Mutating a minibinder against a Bacillus cereus group tautomerase

The target was a tautomerase from the Bacillus cereus group. The site combined a beta strand near its N terminus with the largely hydrophobic face of a neighboring helix.

Target sequence: MPFVNISLTKNNITKQQKAEIVYGFTHILQEVLGKSPDRTMIVINEINPENWGSSGILVSDRESETLK

The starting minibinder, 77 residues long: MSEDEQDEIINLIIKMMIKLMRELIEAAKNGGPEGLDEAQYEANEELKEFAEELGLDEDIKFEFSLFLDLDDDDDDS

A model of the two together, with the target as the first chain:
Amino acid sequence: MPFVNISLTKNNITKQQKAEIVYGFTHILQEVLGKSPDRTMIVINEINPENWGSSGILVSDRESETLK
Amino acid sequence: MSEDEQDEIINLIIKMMIKLMRELIEAAKNGGPEGLDEAQYEANEELKEFAEELGLDEDIKFEFSLFLDLDDDDDDS
Repeated sequence: MPFVNISLTKNNITKQQKAEIVYGFTHILQEVLGKSPDRTMIVINEINPENWGSSGILVSDRESETLK
Repeated sequence: MSEDEQDEIINLIIKMMIKLMRELIEAAKNGGPEGLDEAQYEANEELKEFAEELGLDEDIKFEFSLFLDLDDDDDDS
């Protein structure tokens, strides 16, 4: 069963943009690997920058460190 | 950056993400899963670099992970 996990920072991304991602990924898995859309799971996580860590630092802390 | 400019950039990033996902899946089909984790890492790095080149704010992130079971055996695992 294909599983796709998509994480993005909470911002102005629209429902239509999210739907485009889900639709596009589902169809690629069907077209290329023959995976049934009914068995394809795609999760989109909207994550507050204070809940996202990268390179050992919170995303929210990067902007704070960069701009003085 | 205006919200209209940010929205256009996000649309371009989404198109790039879909393109990269297709390339990753095609590579997995043709070459098997060896190196798939490294290929996913490289794809996400390319997506990040693309967003930076377009001027997207550094605190706006996009990442995808594909968990693909090419040998799906649900019988008695």

The binder laid its first helix against the target helix and paired a strand with the target strand. Each mutant was compared with the parent sequence, meaning the best design up to that point. All structures and outcomes here were computed, and none was checked by experiment.

The first mutant combined E3Q, I10M and F67H. In the binder helix, Glu3 had no stable partner and Ile10 rested on target Ile13, while Phe67 in the strand met target Phe3 through both backbone pairing and packing. Predicted binding was unchanged. Gln3 grazed target Asn12, Met10 lay against target Gln17, and His67 kept both interactions with Phe3, suggesting that another flat ring could serve there. The mutations were not kept.

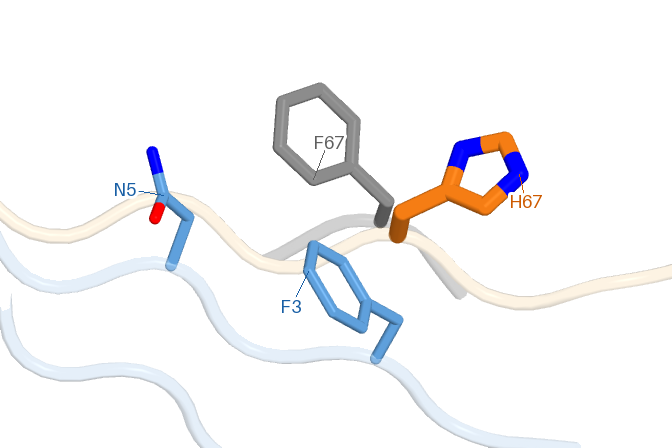
F67H beside target Phe3 and Asn5, with the old side chain in gray, the new one in orange and target residues in blue. Only one of the repeated predictions is pictured each time, with dashes for its possible hydrogen bonds; the text counts only contacts that most of the models share.

S65Q changed a binder strand residue whose backbone was hydrogen bonded to that of target Asn5. The mutant ranked about the same and was set aside. Gln65 made the same bond, as might be expected for a contact that did not use the side chain.

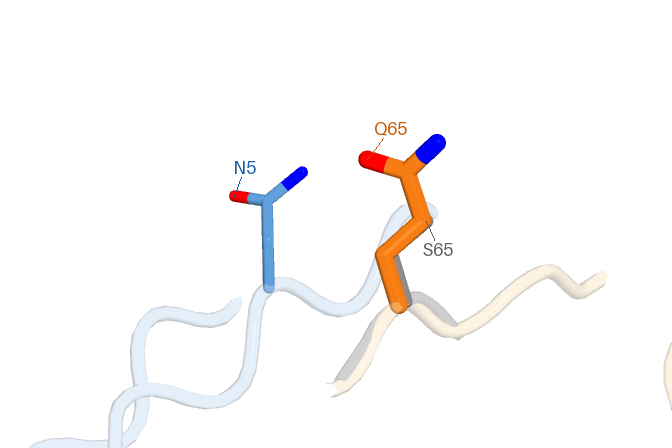
S65Q with target Asn5.

D59E lengthened an acidic binder loop residue that sat near the similarly charged target Glu63. The modelled interaction held steady, so Asp59 stayed. Glu59 was no longer close to that charge and its backbone hydrogen bonded to target Thr9, but the tidier contacts brought no evident benefit.

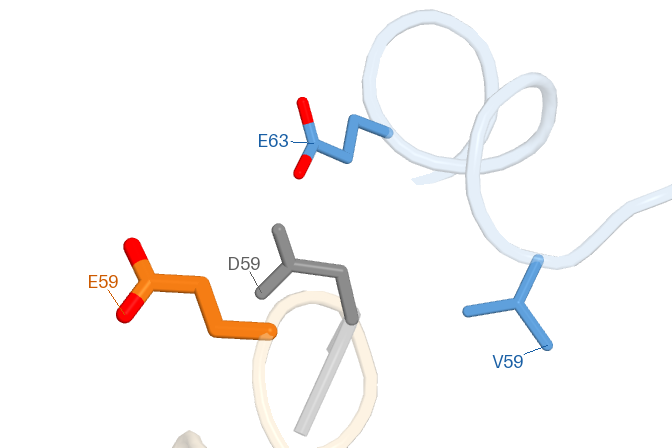
D59E with target Val59 and Glu63.

S65Y put an aromatic ring on the serine position paired with target Asn5. Predicted binding did not shift, and the parent sequence was retained. Tyr65 preserved the backbone pairing, so this position appeared to have room for bulk without rewarding it.

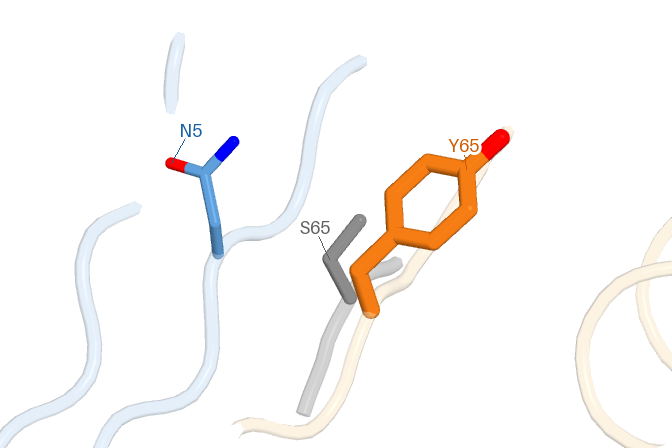
S65Y with target Asn5.

E3Q, I60V and E63A came together. Binder Glu3 had no lasting contact, Ile60 in the loop brushed target Thr9, and Glu63 in the binder strand paired with target Ser7 while leaning on Trp52. This mutant ranked level with the parent sequence and was dropped. Gln3 lightly touched target Asn12, Val60 skimmed target Thr9 and Asn11, and binder Asp59 settled against target Glu63. Ala63 kept both of its partners, suggesting that the long acidic side chain was dispensable.

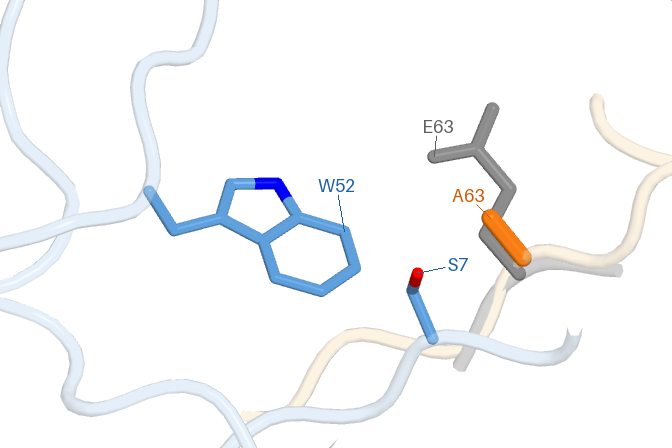
Binder E63A with target Ser7 and Trp52.

I25V shortened a binder helix residue nestled among target Ile28, Leu29, Val32 and Leu33. The modelled interaction got stronger, and this became the parent sequence. Val25 reached the same hydrophobic patch, while binder Met21 gained packing against target Ile28 and Leu29 and binder Asp72 formed a salt bridge with target Lys35. Binder Ile14 lost its contact with target Glu20, and binder Lys29 its hydrogen bond to the target Val32 backbone. The smaller, still hydrophobic side chain may have let the helices fit together more snugly around Met21.

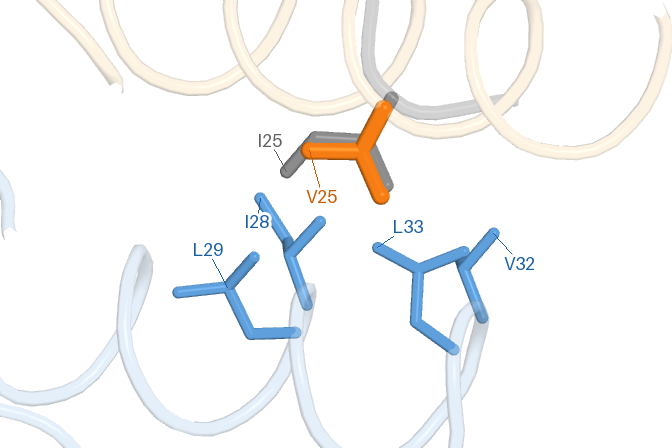
I25V with target Ile28, Leu29, Val32 and Leu33.

N11T replaced a binder helix residue that hydrogen bonded to target Gln17. Predicted binding stayed about the same, and Asn11 was retained. Thr11 made only glancing contact with Gln17. The lost bond probably counted for little, perhaps because water competes well for such polar groups.

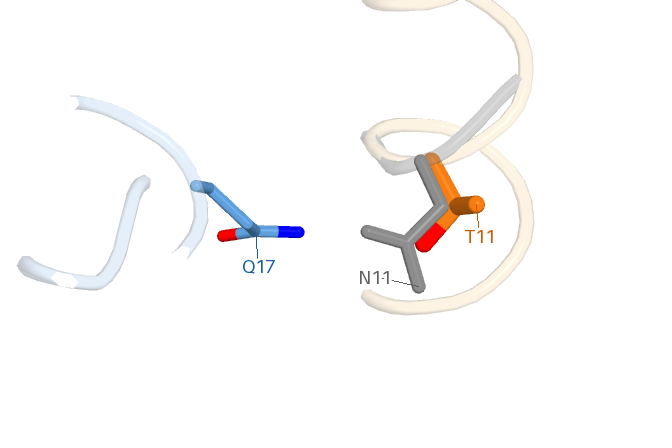
N11T with target Gln17.

The next mutant carried V25Q, D59I and F67V. Val25 occupied the hydrophobic patch on the target helix, Asp59 lay near target Glu63, and Phe67 paired with and rested against target Phe3. It ranked far worse and was discarded. No reliable bound arrangement emerged, so there were no new contacts to read. Burying a polar amide at position 25 or losing the ring at 67 could each have been costly, but neither could be separated from the other or from D59I.

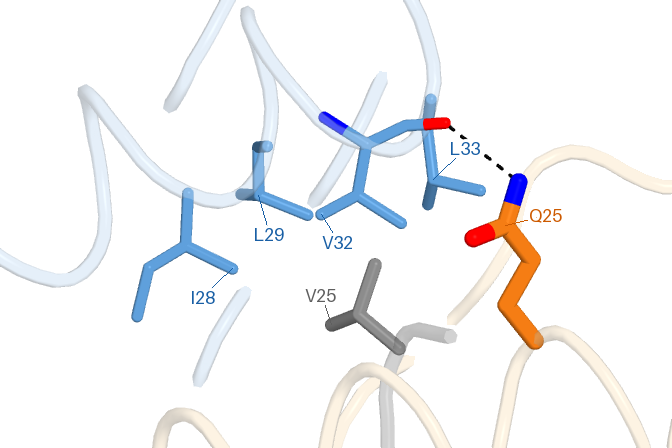
V25Q with target Ile28, Leu29, Val32 and Leu33.

K61Q removed the charge from a binder strand residue that hydrogen bonded to target Thr9 through its backbone and lay against target Thr9, Trp52 and Val59. The modelled interaction was essentially unaltered, and Lys61 stayed. Gln61 reproduced all those contacts, which suggested that they did not depend on the positive charge.

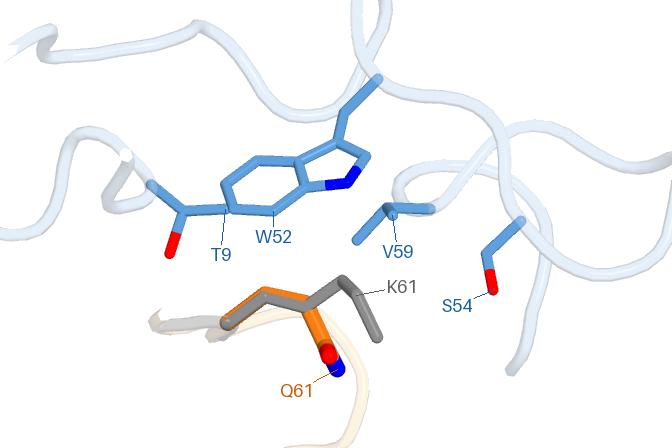
K61Q with target Thr9, Trp52, Ser54 and Val59.

In the binder helix, R22V replaced an arginine that touched target Ile28 and formed a salt bridge with target Glu31. Predicted binding was no stronger or weaker, and the mutation was not adopted. Val22 kept the Ile28 contact without the salt bridge. Binder Met21 traded target Leu29 for Val4, and binder Glu26 and Lys29 came away from target Val32. The charge pair therefore seemed to be optional.

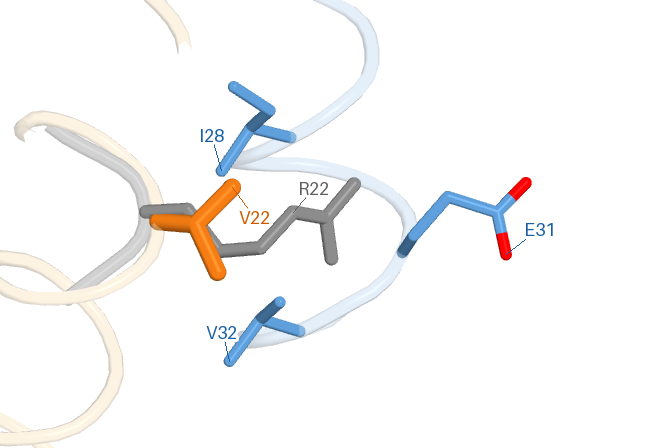
R22V with target Ile28, Glu31 and Val32.

I10L, M21R and F62Y were then combined. In the binder helix, Ile10 now touched target Asn12 and Met21 sat against target Phe25, Ile28 and Leu29; in the strand, Phe62 contacted target Leu8. Predicted binding was sharply reduced, and the mutant was rejected. It could not be placed on the target with confidence. A charged arginine amid hydrophobic side chains was the most plausible cause, although the new hydroxyl at 62 or the altered branching at 10 might have contributed.

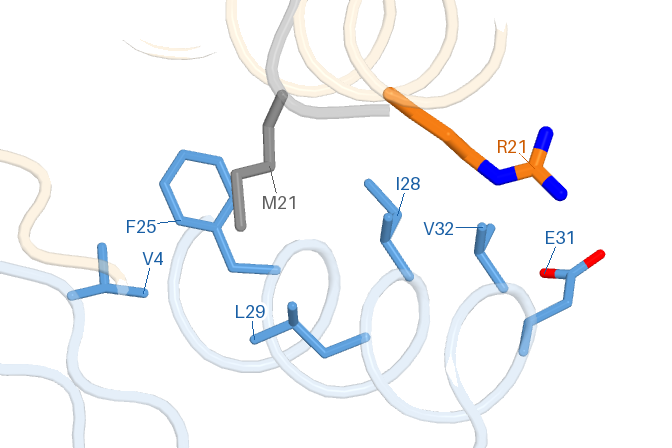
M21R, with the mutant overlaid on the earlier design's pose, beside target Val4, Phe25, Ile28, Leu29, Glu31 and Val32.

Another mutant joined K29R, K61Q and E63Q. Lys29 in the binder helix lay across target Val32 and Leu33, while binder Lys61 and Glu63 paired with target Thr9 and Ser7, respectively, and both touched Trp52. The ranking hardly moved, leaving the parent sequence in place. Each new residue kept its predecessor's contacts. Elsewhere, binder Gln6 gained a hydrogen bond to target Asn12, Ile14 returned to target Glu20, the Asp59 backbone bonded to target Thr9, and Asp72 lost its salt bridge with target Lys35. These shifts were apparently minor or offsetting.

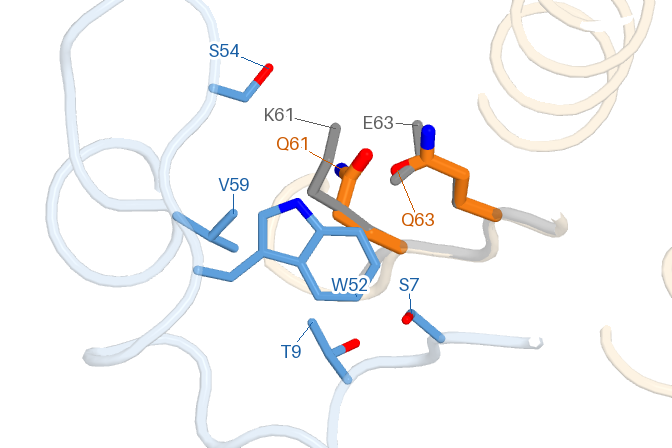
K61Q and E63Q with target Ser7, Thr9, Trp52, Ser54 and Val59.

D7Q, K29R and S65T were tried as a set. Asp7 in the binder helix hydrogen bonded to target Gln17, Lys29 rested on target Val32 and Leu33, and Ser65 paired with target Asn5. Predicted binding was improved, and all three mutations entered the parent sequence. Gln7 kept the Gln17 bond and added one to the backbone of target Asn12, while Arg29 and Thr65 retained the existing contacts. Binder Gln6 bonded to target Asn12, Ile14 met target Glu20, and Asp72 exchanged its salt bridge with target Lys35 for a hydrogen bond to the target Met1 backbone.

Glutamine reaches farther than aspartate and can donate a hydrogen bond, which may have suited that target loop, and threonine generally favors strands. K29R and the Gln6 and Ile14 contacts had already appeared in the previous mutant without a gain. That made D7Q or S65T the likelier source, though no mutant isolated either.

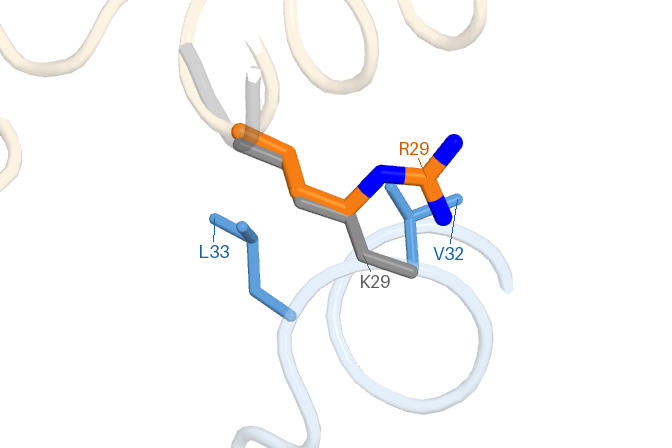
K29R with target Val32 and Leu33.

E58P, K61Q and E63Q followed. Glu58 in the binder loop grazed target Val59, Arg62 and Thr66. Binder Lys61 and Glu63 had their earlier strand contacts, with Lys61 also near the positive charge of target Arg62. The modelled interaction was about as strong as before, and the set was not kept. Pro58 had no persistent contact, and both glutamines held their backbone bonds and touched target Trp52, though Gln61 stopped packing against target Thr9 and Val59. Binder Asp59 left target Glu63 to contact Val59 and form a salt bridge with Arg62. The contacts did not explain why better charge matching gave no gain.

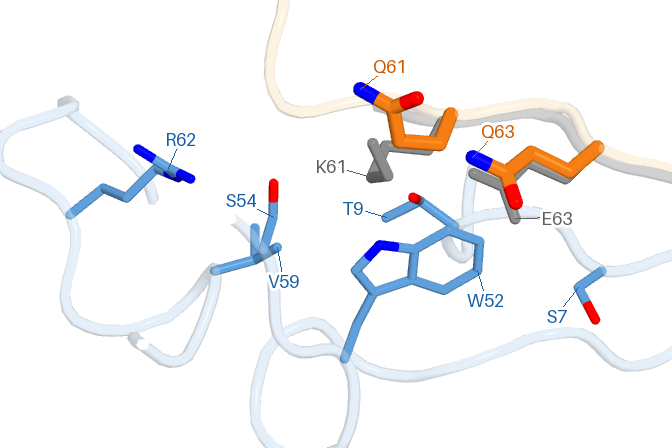
K61Q and E63Q with target Ser7, Thr9, Trp52, Ser54, Val59 and Arg62.

K61Q was also made alone in this parent sequence, where Lys61 touched target Thr9, Trp52 and Val59 and lay near Arg62. Predicted binding was unchanged, so lysine remained. Gln61 kept the Thr9 and Trp52 contacts but lost Val59. The like-charge pairing with Arg62 disappeared, as did that between binder Asp59 and target Glu63, suggesting that neither had been much of a burden.

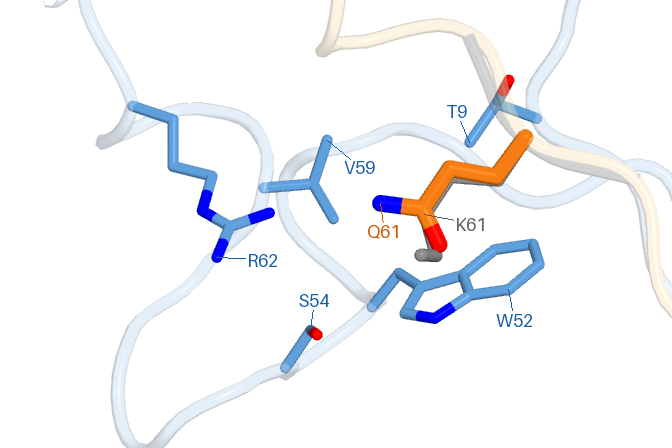
K61Q with target Thr9, Trp52, Ser54, Val59 and Arg62.

I18L moved the branch point of a binder helix side chain that rested on target Phe25. The mutant ranked alongside the parent sequence and did not replace it. Leu18 touched target Gly24 as well as Phe25, so either aliphatic shape seemed to cover this surface adequately.

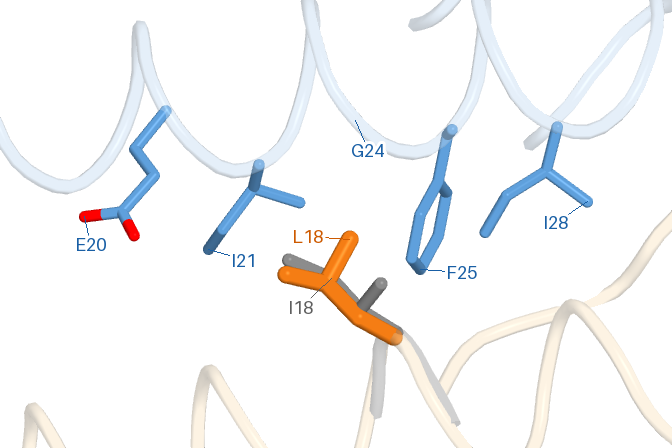
I18L with target Glu20, Ile21, Gly24, Phe25 and Ile28.

The best design overall carried D7Q, I25V, K29R and S65T. It ranked better than the starting minibinder, and its interface was predicted with moderate confidence.

Final sequence: MSEDEQQEIINLIIKMMIKLMRELVEAARNGGPEGLDEAQYEANEELKEFAEELGLDEDIKFEFTLFLDLDDDDDDS

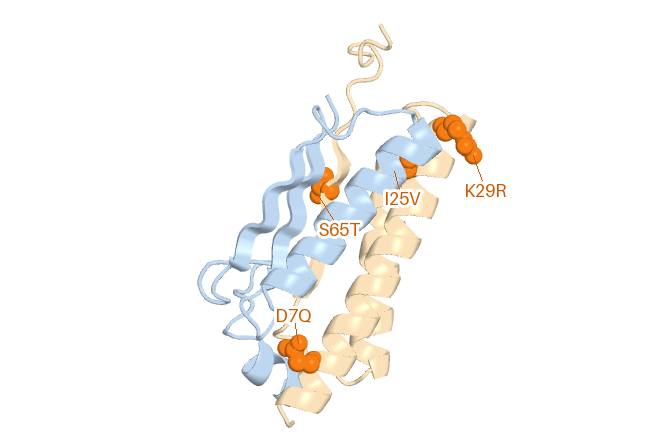
The final complex, with the target in pale blue, the binder in pale orange and side chains that differ from the start as orange spheres.

The predictions favored a binder helix with hydrophobic side chains at positions 14, 17, 18, 21 and 25, covering target Ile21, Phe25, Ile28, Leu29, Val32 and Leu33. Valine was preferred to isoleucine at binder position 25, while 18 accepted isoleucine or leucine. Toward the start of that helix, the favored design offered amides at 6, 7 and 11 to target Asn12 and Gln17, although the one at 11 was replaceable.

They also favored a strand pairing binder positions 61, 63, 65 and 67 with the backbone of target Thr9, Ser7, Asn5 and Phe3. Between these, binder Phe62, Phe64 and Leu66 supplied hydrophobic packing. Positions 61, 63 and 65 tolerated varied side chains and 67 accepted histidine, while adjusting peripheral charges brought no predicted gain. The main thing to avoid appeared to be a charged or polar side chain at binder position 21 or 25, with the caveat that both warnings came from mutants carrying other mutations too.